A minibinder against a cAMP-binding domain from Halomonas muralis

One arginine of the target stood out at this site: in the starting model, it formed salt bridges with two binder aspartates at once. The target was a Halomonas muralis cAMP-binding domain, of the kind found in CRP and in the regulatory subunits of cAMP-dependent protein kinases. The binder had 91 residues and met it through helix 1, helix 4 and a C-terminal loop. All structures and binding effects described here were computed, and none should be taken as an experimental result.

Target sequence: MLATSRRYSPGSTLFSRGEAGGPLLLIESGMVCLSLFSDEGRELVVDIAGRGDTVGELSFADGDRRETSCIALESVRVVSIARHGLPISVESNLNDYLSTLLYRRLRETVILIEELALCSLEARLIRRLQHLDKRTSVRLNRLGQGVLAMLVNASRPKLNRQLHRLQKVGVIDLHKGAIVEVHNI

Starting binder sequence: SNQPLNDFIIAFADAMDDPNDIEKLRQLGITIDDMLAEAEEEDRPALEEMKAKVEEIIKLRESGASEEEINKALKELRDLLRKYLKARKRR

The two are predicted to dock like this:
């Protein structure tokens, strides 16, 4: 009752921006993206999360509406954790975790602002690849170029060109358009 | 901070896209110097080897060497980058 398992198919929405705040979601398997949309419907992916990550923590913590949309990139299984009715010891530990996570997310948001406003596409792509390659929760080789383009705020052709530049010098390996290796950057 | 590494990768890719542009090769050399300023002792020989290769390619361009000679040196430079990336430890 306090924690329920839910499954989502590829492309389905776990929660939408502006939706009433709800449970914290712990990802048990699969990957999701957290997205914003322009008035014209253009998608910006602000983060990717996978096994062992939580999503939806801001609205869970403050009770306000969801600040991003959460969309399944593949088949996803989550544990949905309701805030009400938690034992005091569980709630205390969860609040400590949330405080640490929200501090980290704030720092990551400042970095994202810098990248979108001040960095070239080339620099942003390298930084995003470094970040994702370090995260064991994310299977980089399962991310399509469309998702990667939305992550770096670039068109698919422009992203594809940059990926091939990085492959030519040996920074990444591509197979059928997907990144299969990032060489120790 | 990964900023010196990221600047180096970009400069490397730029130099490989336009290998006739000596200024891009000089900029690559500068980014290698920035890498050396922060390098762990075990990484320094590989970075110095790449810097020496960049300087060699600049000299080949300035002396009017054949495209075959320059392309061979460029291939060697790319191989040095791959070797360096394989050997370095991620931080």
């Amino acid at each position: 009752m306090l924690a329920t398992s839910r499954r989502y198919s590829p492309g389905s929405t776990l929660f939408s921006r502006g939706e009433a705040g709800g449970p914290l979601l712990l990802i048990e398997s699969g990957m999701v993206c957290l997205s914003l949309f322009s008035d014209e419907g253009r998608e910006l992916v602000v983060d990717i999360a996978g096994r062992g990550d939580t999503v939806g923590e801001l609205s869970f913590a403050d009770g306000d509406r969801r600040e991003t949309s959460c969309i399944a990139l593949e088949s996803v299984r989550v544990v949905s954790i309701a805030r009400h009715g938690l034992p005091i010891s569980v709630e205390s530990n969860l609040n400590d975790y949330l405080s640490t996570l929200l501090y980290r997310r704030l720092r990551e948001t400042v970095i994202l602002i810098e990248e979108l406003a001040l960095c070239s596409l080339e620099a942003r792509l390298i930084r995003r690849l470094q970040h994702l390659d370090k995260r064991t929760s994310v299977r980089l080789n399962r991310l399509g170029q469309g998702v990667l383009a939305m992550l770096v705020n670039a068109s698919r052709p422009k992203l594809n060109r940059q990926l091939h530049r990085l492959q030519k010098v040996g920074v990444i390996d591509l197979h059928k358009g997907a990144i299969v290796e990032v060489h120790n950057i | 901070s990964n900023q010196p590494l990221n600047d180096f990768i970009i400069a490397f890719a730029d130099a490989m896209d336009d290998p006739n542009d000596i200024e891009k090769l000089r900029q690559l050399g500068i980014t290698i110097d920035d890498m050396l300023a922060e390098a762990e002792e075990e990484d320094r020989p590989a970075l110095e080897e790449m810097k020496a290769k960049v300087e060699e390619i600049i000299k080949l361009r300035e002396s009017g060497a054949s495209e075959e000679e320059i392309n061979k040196a460029l291939k060697e430079l790319r191989d040095l980058l791959r070797k360096y990336l394989k050997a370095r430890k991620r931080r």

Each variant carried one change to the binder and was compared with the best design at that point, called the parent.

(1) Arg90Lys altered a loop residue that formed a salt bridge with target Asp133. Predicted binding was essentially unchanged, and the parent was kept. The lysine lost the bridge and only grazed target Asp133's fellow site residue Asn184, which suggests that this ion pair contributed little.

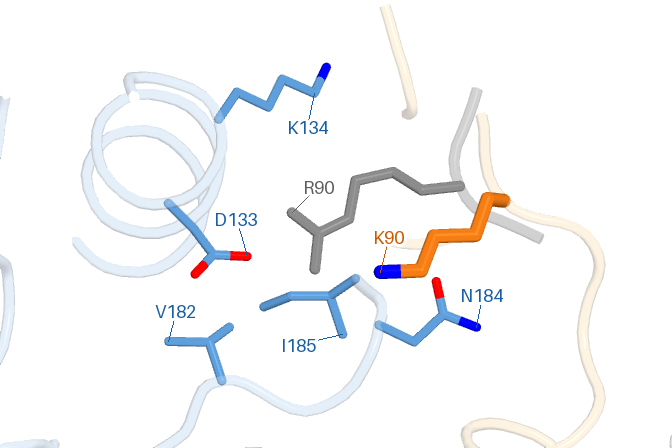
Arg90Lys near target Asp133 and Asn184, with the old side chain in gray, the new one in orange and target residues in blue. Dashes in these pictures mark polar contacts in a single prediction; a bond that most other predictions lack is treated as absent in the text.

(2) Ile10His replaced a helix 1 residue that rested against target Glu122, Ala123 and Ile126. The variant scored far below the parent. It could not be placed reliably on the target, perhaps because a flat, polar ring is a poor substitute for a branched hydrocarbon on this surface.

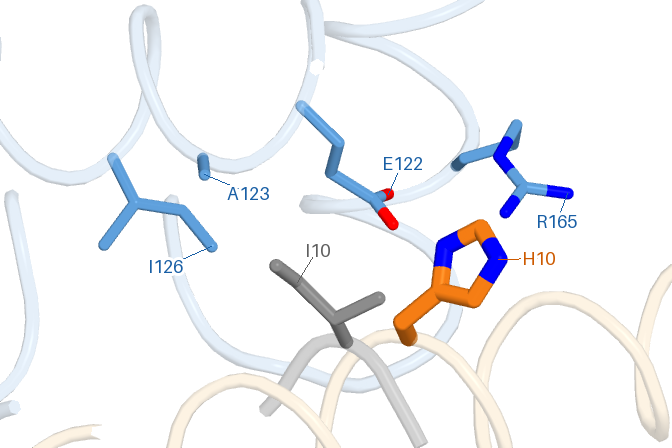
Ile10His with target Glu122, Ala123 and Ile126.

(3) Ala13Glu put an acid on helix 1, where alanine had lightly brushed target Arg165 and Val169. Predicted binding was greatly reduced, and no dependable pose emerged. Although glutamate might have paired with the arginine, the space was probably too tight for it.

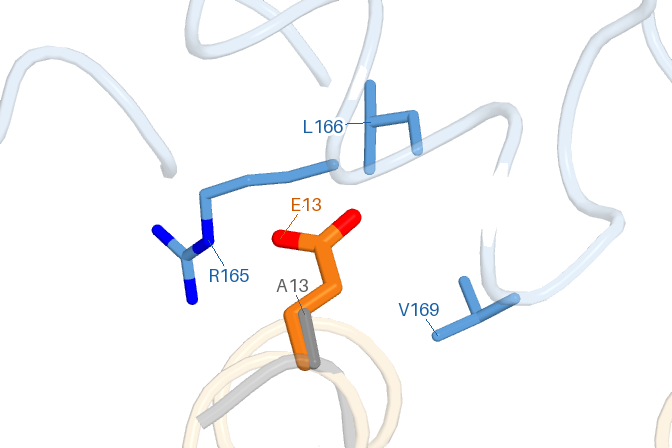
Ala13Glu laid onto the parent's pose, with target Arg165, Leu166 and Val169.

(4) Leu5Ile exchanged a helix 1 leucine, packed against target Ile185, for its isomer. The modelled interface deteriorated. Isoleucine lost that packing and made only a glancing contact with target Gln130, although the backbone of binder Lys86 gained a hydrogen bond to target Asn184. Branching closer to the backbone may have left the side chain unable to reach Ile185.

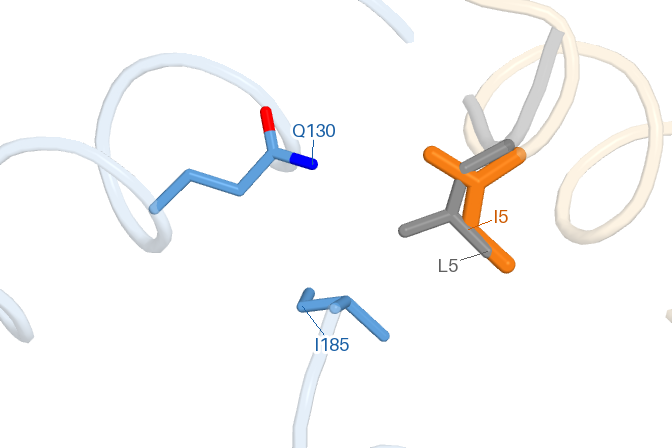
Leu5Ile with target Gln130 and Ile185.

(5) Ile9Trp enlarged a helix 1 residue that lay against target Ile126 and Ile185. This variant was predicted to bind much more weakly. Its placement was uncertain, but the indole was probably too large for the space between the two isoleucines.

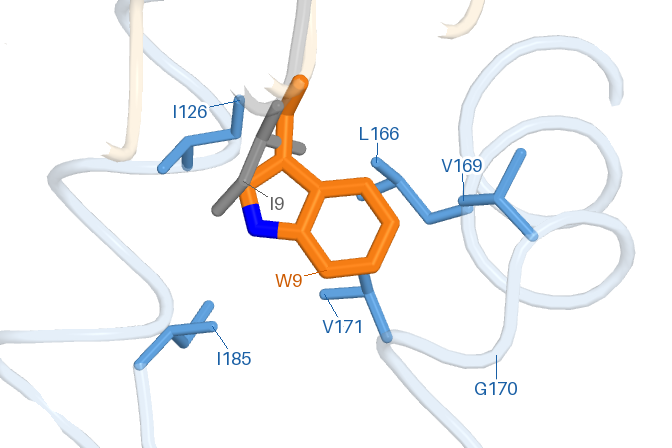
Ile9Trp superimposed on the parent's pose, with target Ile126, Val171 and Ile185.

(6) Arg91Lys changed the binder's last residue, which only skimmed target Lys134. The variant scored about level with the parent and was not adopted. Lysine made no persistent contact with the target, consistent with a chain end on which little depended.

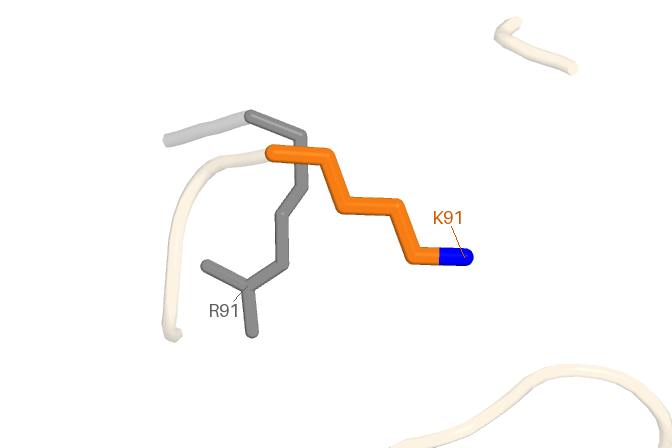
Arg91Lys, with no target residue near enough to be drawn.

(7) Asn6Lys replaced a helix 1 amide that lay against target Ile126 and hydrogen-bonded to target Gln130. Predicted binding fell sharply. The complex had no well-defined arrangement; plausibly, lysine could not reproduce the short hydrogen bond and brought positive charge too near target Arg127.

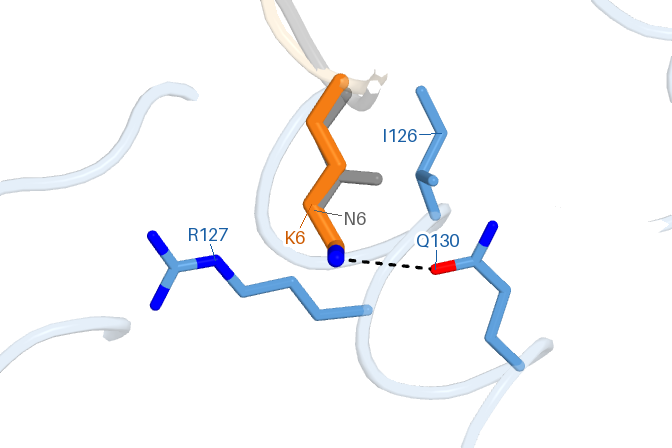
Asn6Lys with target Ile126, Arg127 and Gln130.

(8) Asn6His put a ring in place of the same amide, the partner of target Ile126 and Gln130. It scored below the parent. Histidine packed against target Ile126 and Arg127 but lost the bond to Gln130, while the backbone of binder Lys86 gained one to target Asn184. Together with the lysine result, this suggests that the position needed a compact side chain able to bond with Gln130.

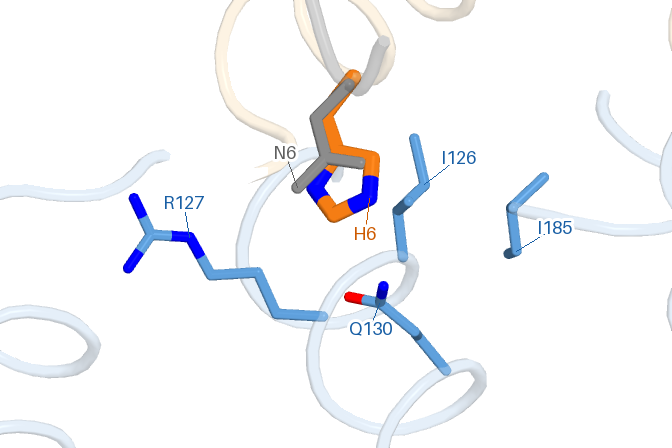
Asn6His beside target Ile126, Arg127 and Gln130.

(9) Ile9Glu introduced a charge where isoleucine had touched target Ile126 and Ile185. The variant scored far below the parent and gave no trustworthy pose. Burying a carboxylate among nonpolar side chains would probably strip it of water without offering a partner in return.

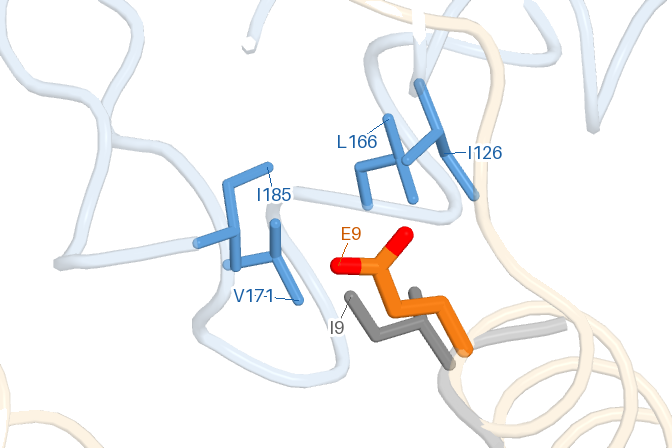
Ile9Glu laid onto the parent's pose, with target Ile126, Leu166 and Ile185.

(10) Ile9Pro placed a cyclic residue at the same contact with target Ile126 and Ile185. Predicted binding was severely reduced, and the binding mode was left unresolved. Proline lacks the backbone hydrogen used in helical bonding, so it may have distorted helix 1 as well as filling the site poorly.

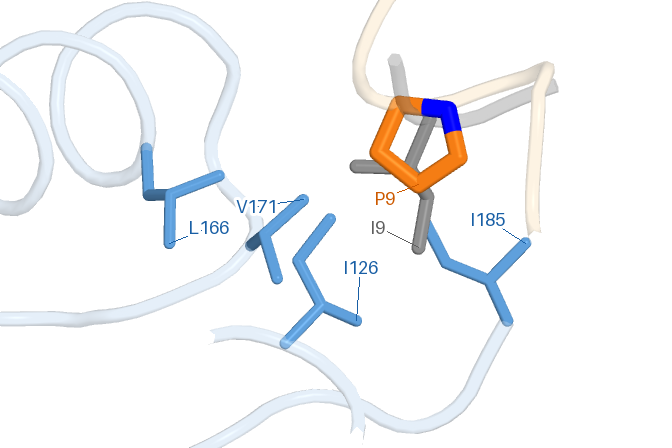
Ile9Pro with target Ile126, Val171 and Ile185.

(11) Arg82Leu changed a helix 4 residue that hydrogen-bonded to the backbone of target Lys168 and lay over target Gly170. The variant was predicted to bind more tightly and became the parent. Leucine packed against target His183 instead. Elsewhere, binder Ala13 settled onto target Arg165, binder Met16 shifted from target Val169 to Lys168, and binder Leu81 lost contact with Val169. Binder Asp17 gained a salt bridge to Lys168 and ceased packing against Arg165. Nonpolar contact with the histidine ring may explain the gain, although its effect could not be separated from these rearrangements.

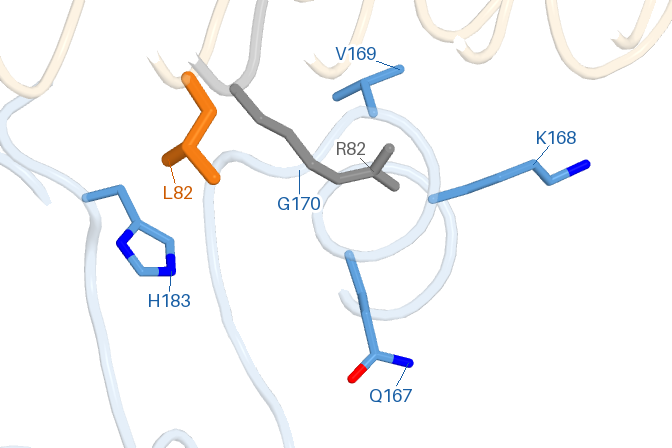
Arg82Leu with target Lys168, Gly170 and His183.

(12) Ile9Met substituted an unbranched chain for an isoleucine that, in the new parent, touched target Ile126, Val171 and Ile185. The modelled interface deteriorated markedly. Methionine reached the same three residues, but binder Leu5 lost its packing against Ile185. These contacts hardly explain so large a drop; all four substitutions suggest that isoleucine's exact shape mattered.

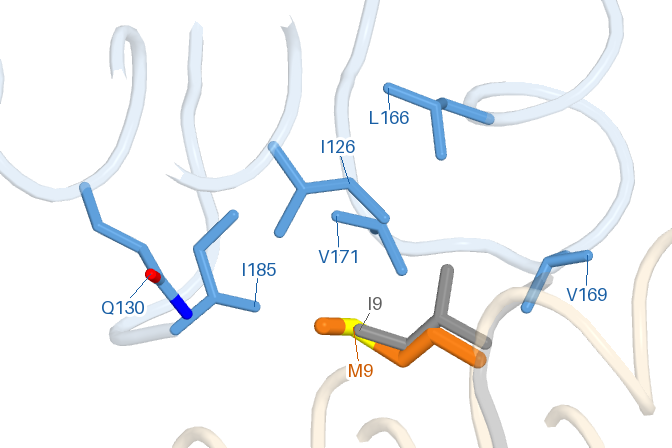
Ile9Met among target Ile126, Val171 and Ile185.

(13) Leu85Gln altered a helix 4 residue that packed against target Val171, His183 and Ile185 and bonded through its backbone to target Asn184. Predicted binding was reduced. Glutamine lay against His183 and Asn184 but lost both aliphatic partners and the backbone bond, probably because its polar amide suited the hydrophobic patch less well.

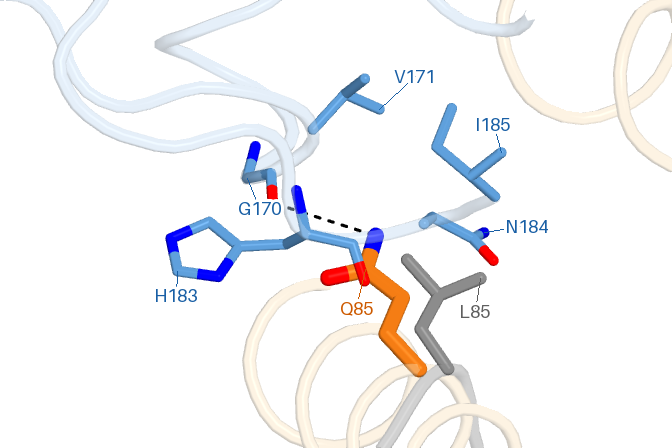
Leu85Gln with target Val171, His183, Asn184 and Ile185.

(14) Ala13Leu enlarged the helix 1 residue that now rested on target Arg165. The result scored far below the parent. Leucine touched target Arg165, Leu166 and Val169, and binder Leu81 and Leu82 gained contacts with target Val169 and Gly170, respectively. However, binder Ile9 lost target Val171, and binder Met16 and Asp17 both lost target Lys168. As with glutamate, the extra bulk probably disturbed the seating of helix 1.

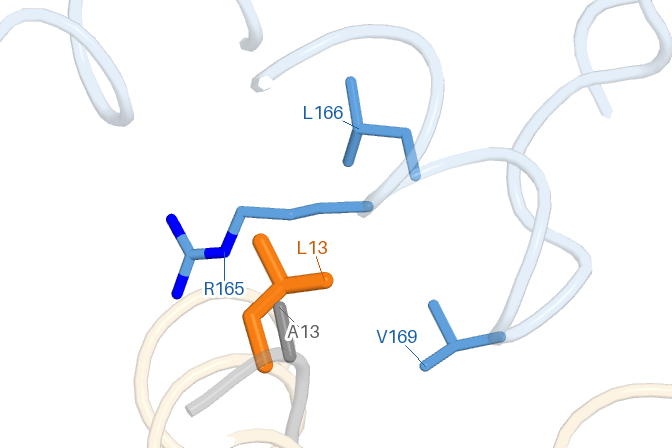
Ala13Leu with target Arg165, Leu166 and Val169.

(15) Leu82Met lengthened the helix 4 side chain that lay against target His183. The modelled interface improved, and the change was carried forward. Methionine kept His183 and also reached target Gly170. Its flexible chain apparently combined the packing that arginine and leucine had each made separately.

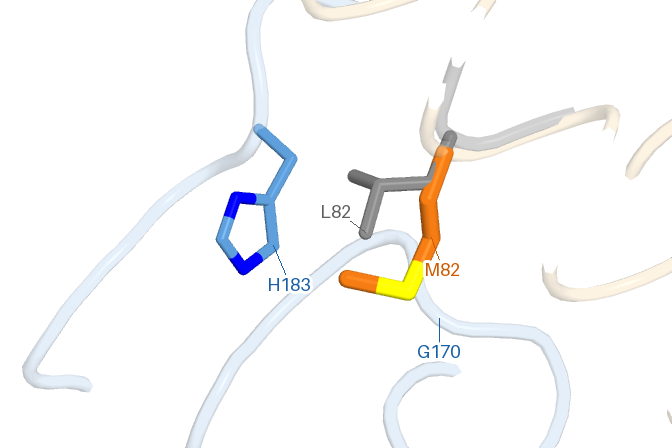
Leu82Met with target Gly170 and His183.

(16) Arg88Ser shortened a loop residue whose backbone bonded to target Asn184 and which also hydrogen-bonded to the backbone of target Asn184 and Ile185. The variant was predicted to bind more weakly. Serine kept only the bond from its own backbone, although binder Arg90 gained a bond to the Asn184 backbone and packing against Ile185. Serine was presumably too short to hold the target's C-terminus, and Arg90 did not fully compensate.

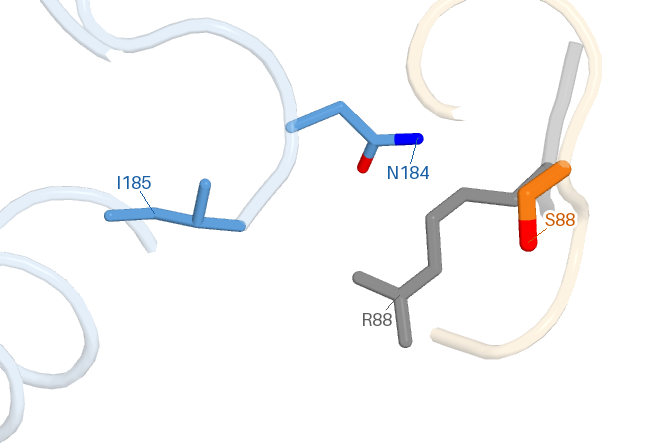
Arg88Ser with target Asn184 and Ile185.

The best design was variant 15, which differed from the start only by Arg82Met, reached by way of leucine. It scored far above the starting design, and its interface was predicted with confidence.

Final binder sequence: SNQPLNDFIIAFADAMDDPNDIEKLRQLGITIDDMLAEAEEEDRPALEEMKAKVEEIIKLRESGASEEEINKALKELRDLLMKYLKARKRR

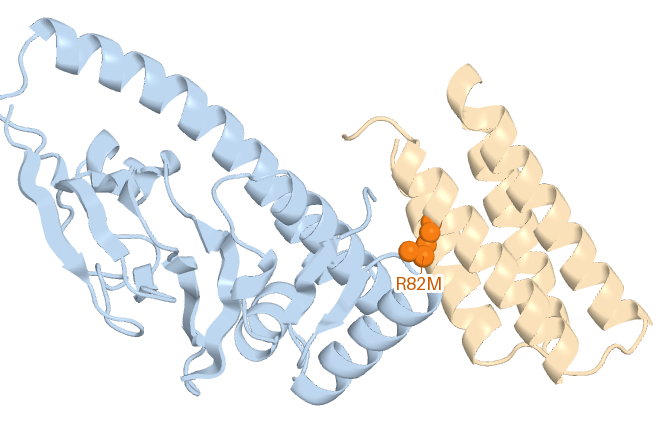
The final complex, with the target in pale blue, the binder in pale orange and the Arg82Met side chain as orange spheres.

Overall, the predictions favored a closely fitted nonpolar core. On binder helix 1, this meant leucine at position 5 and isoleucines at 9 and 10, covering the target surface around Ile126 and Ile185. The same helix did best with a compact amide at 6, bonding to target Gln130, and a small alanine at 13. On helix 4, the models preferred leucine at 85 against target His183 and Ile185, and methionine at 82 spanning target Gly170 and His183.

Around this core, the predictions favored keeping binder Arg88 for its bonds to the target's terminal backbone, whereas positions 90 and 91 each tolerated lysine. Binder Asp14 and Asp17 paired with target Arg165, and binder Phe12, Met16 and Arg78 covered the stretch from target Lys168 to Gly170, but none of these was varied. The changes to avoid, according to the models, were larger residues at 6 and 13, polar groups at 9, 10 and 85, proline at 9, and even conservative reshaping at 5 and 9.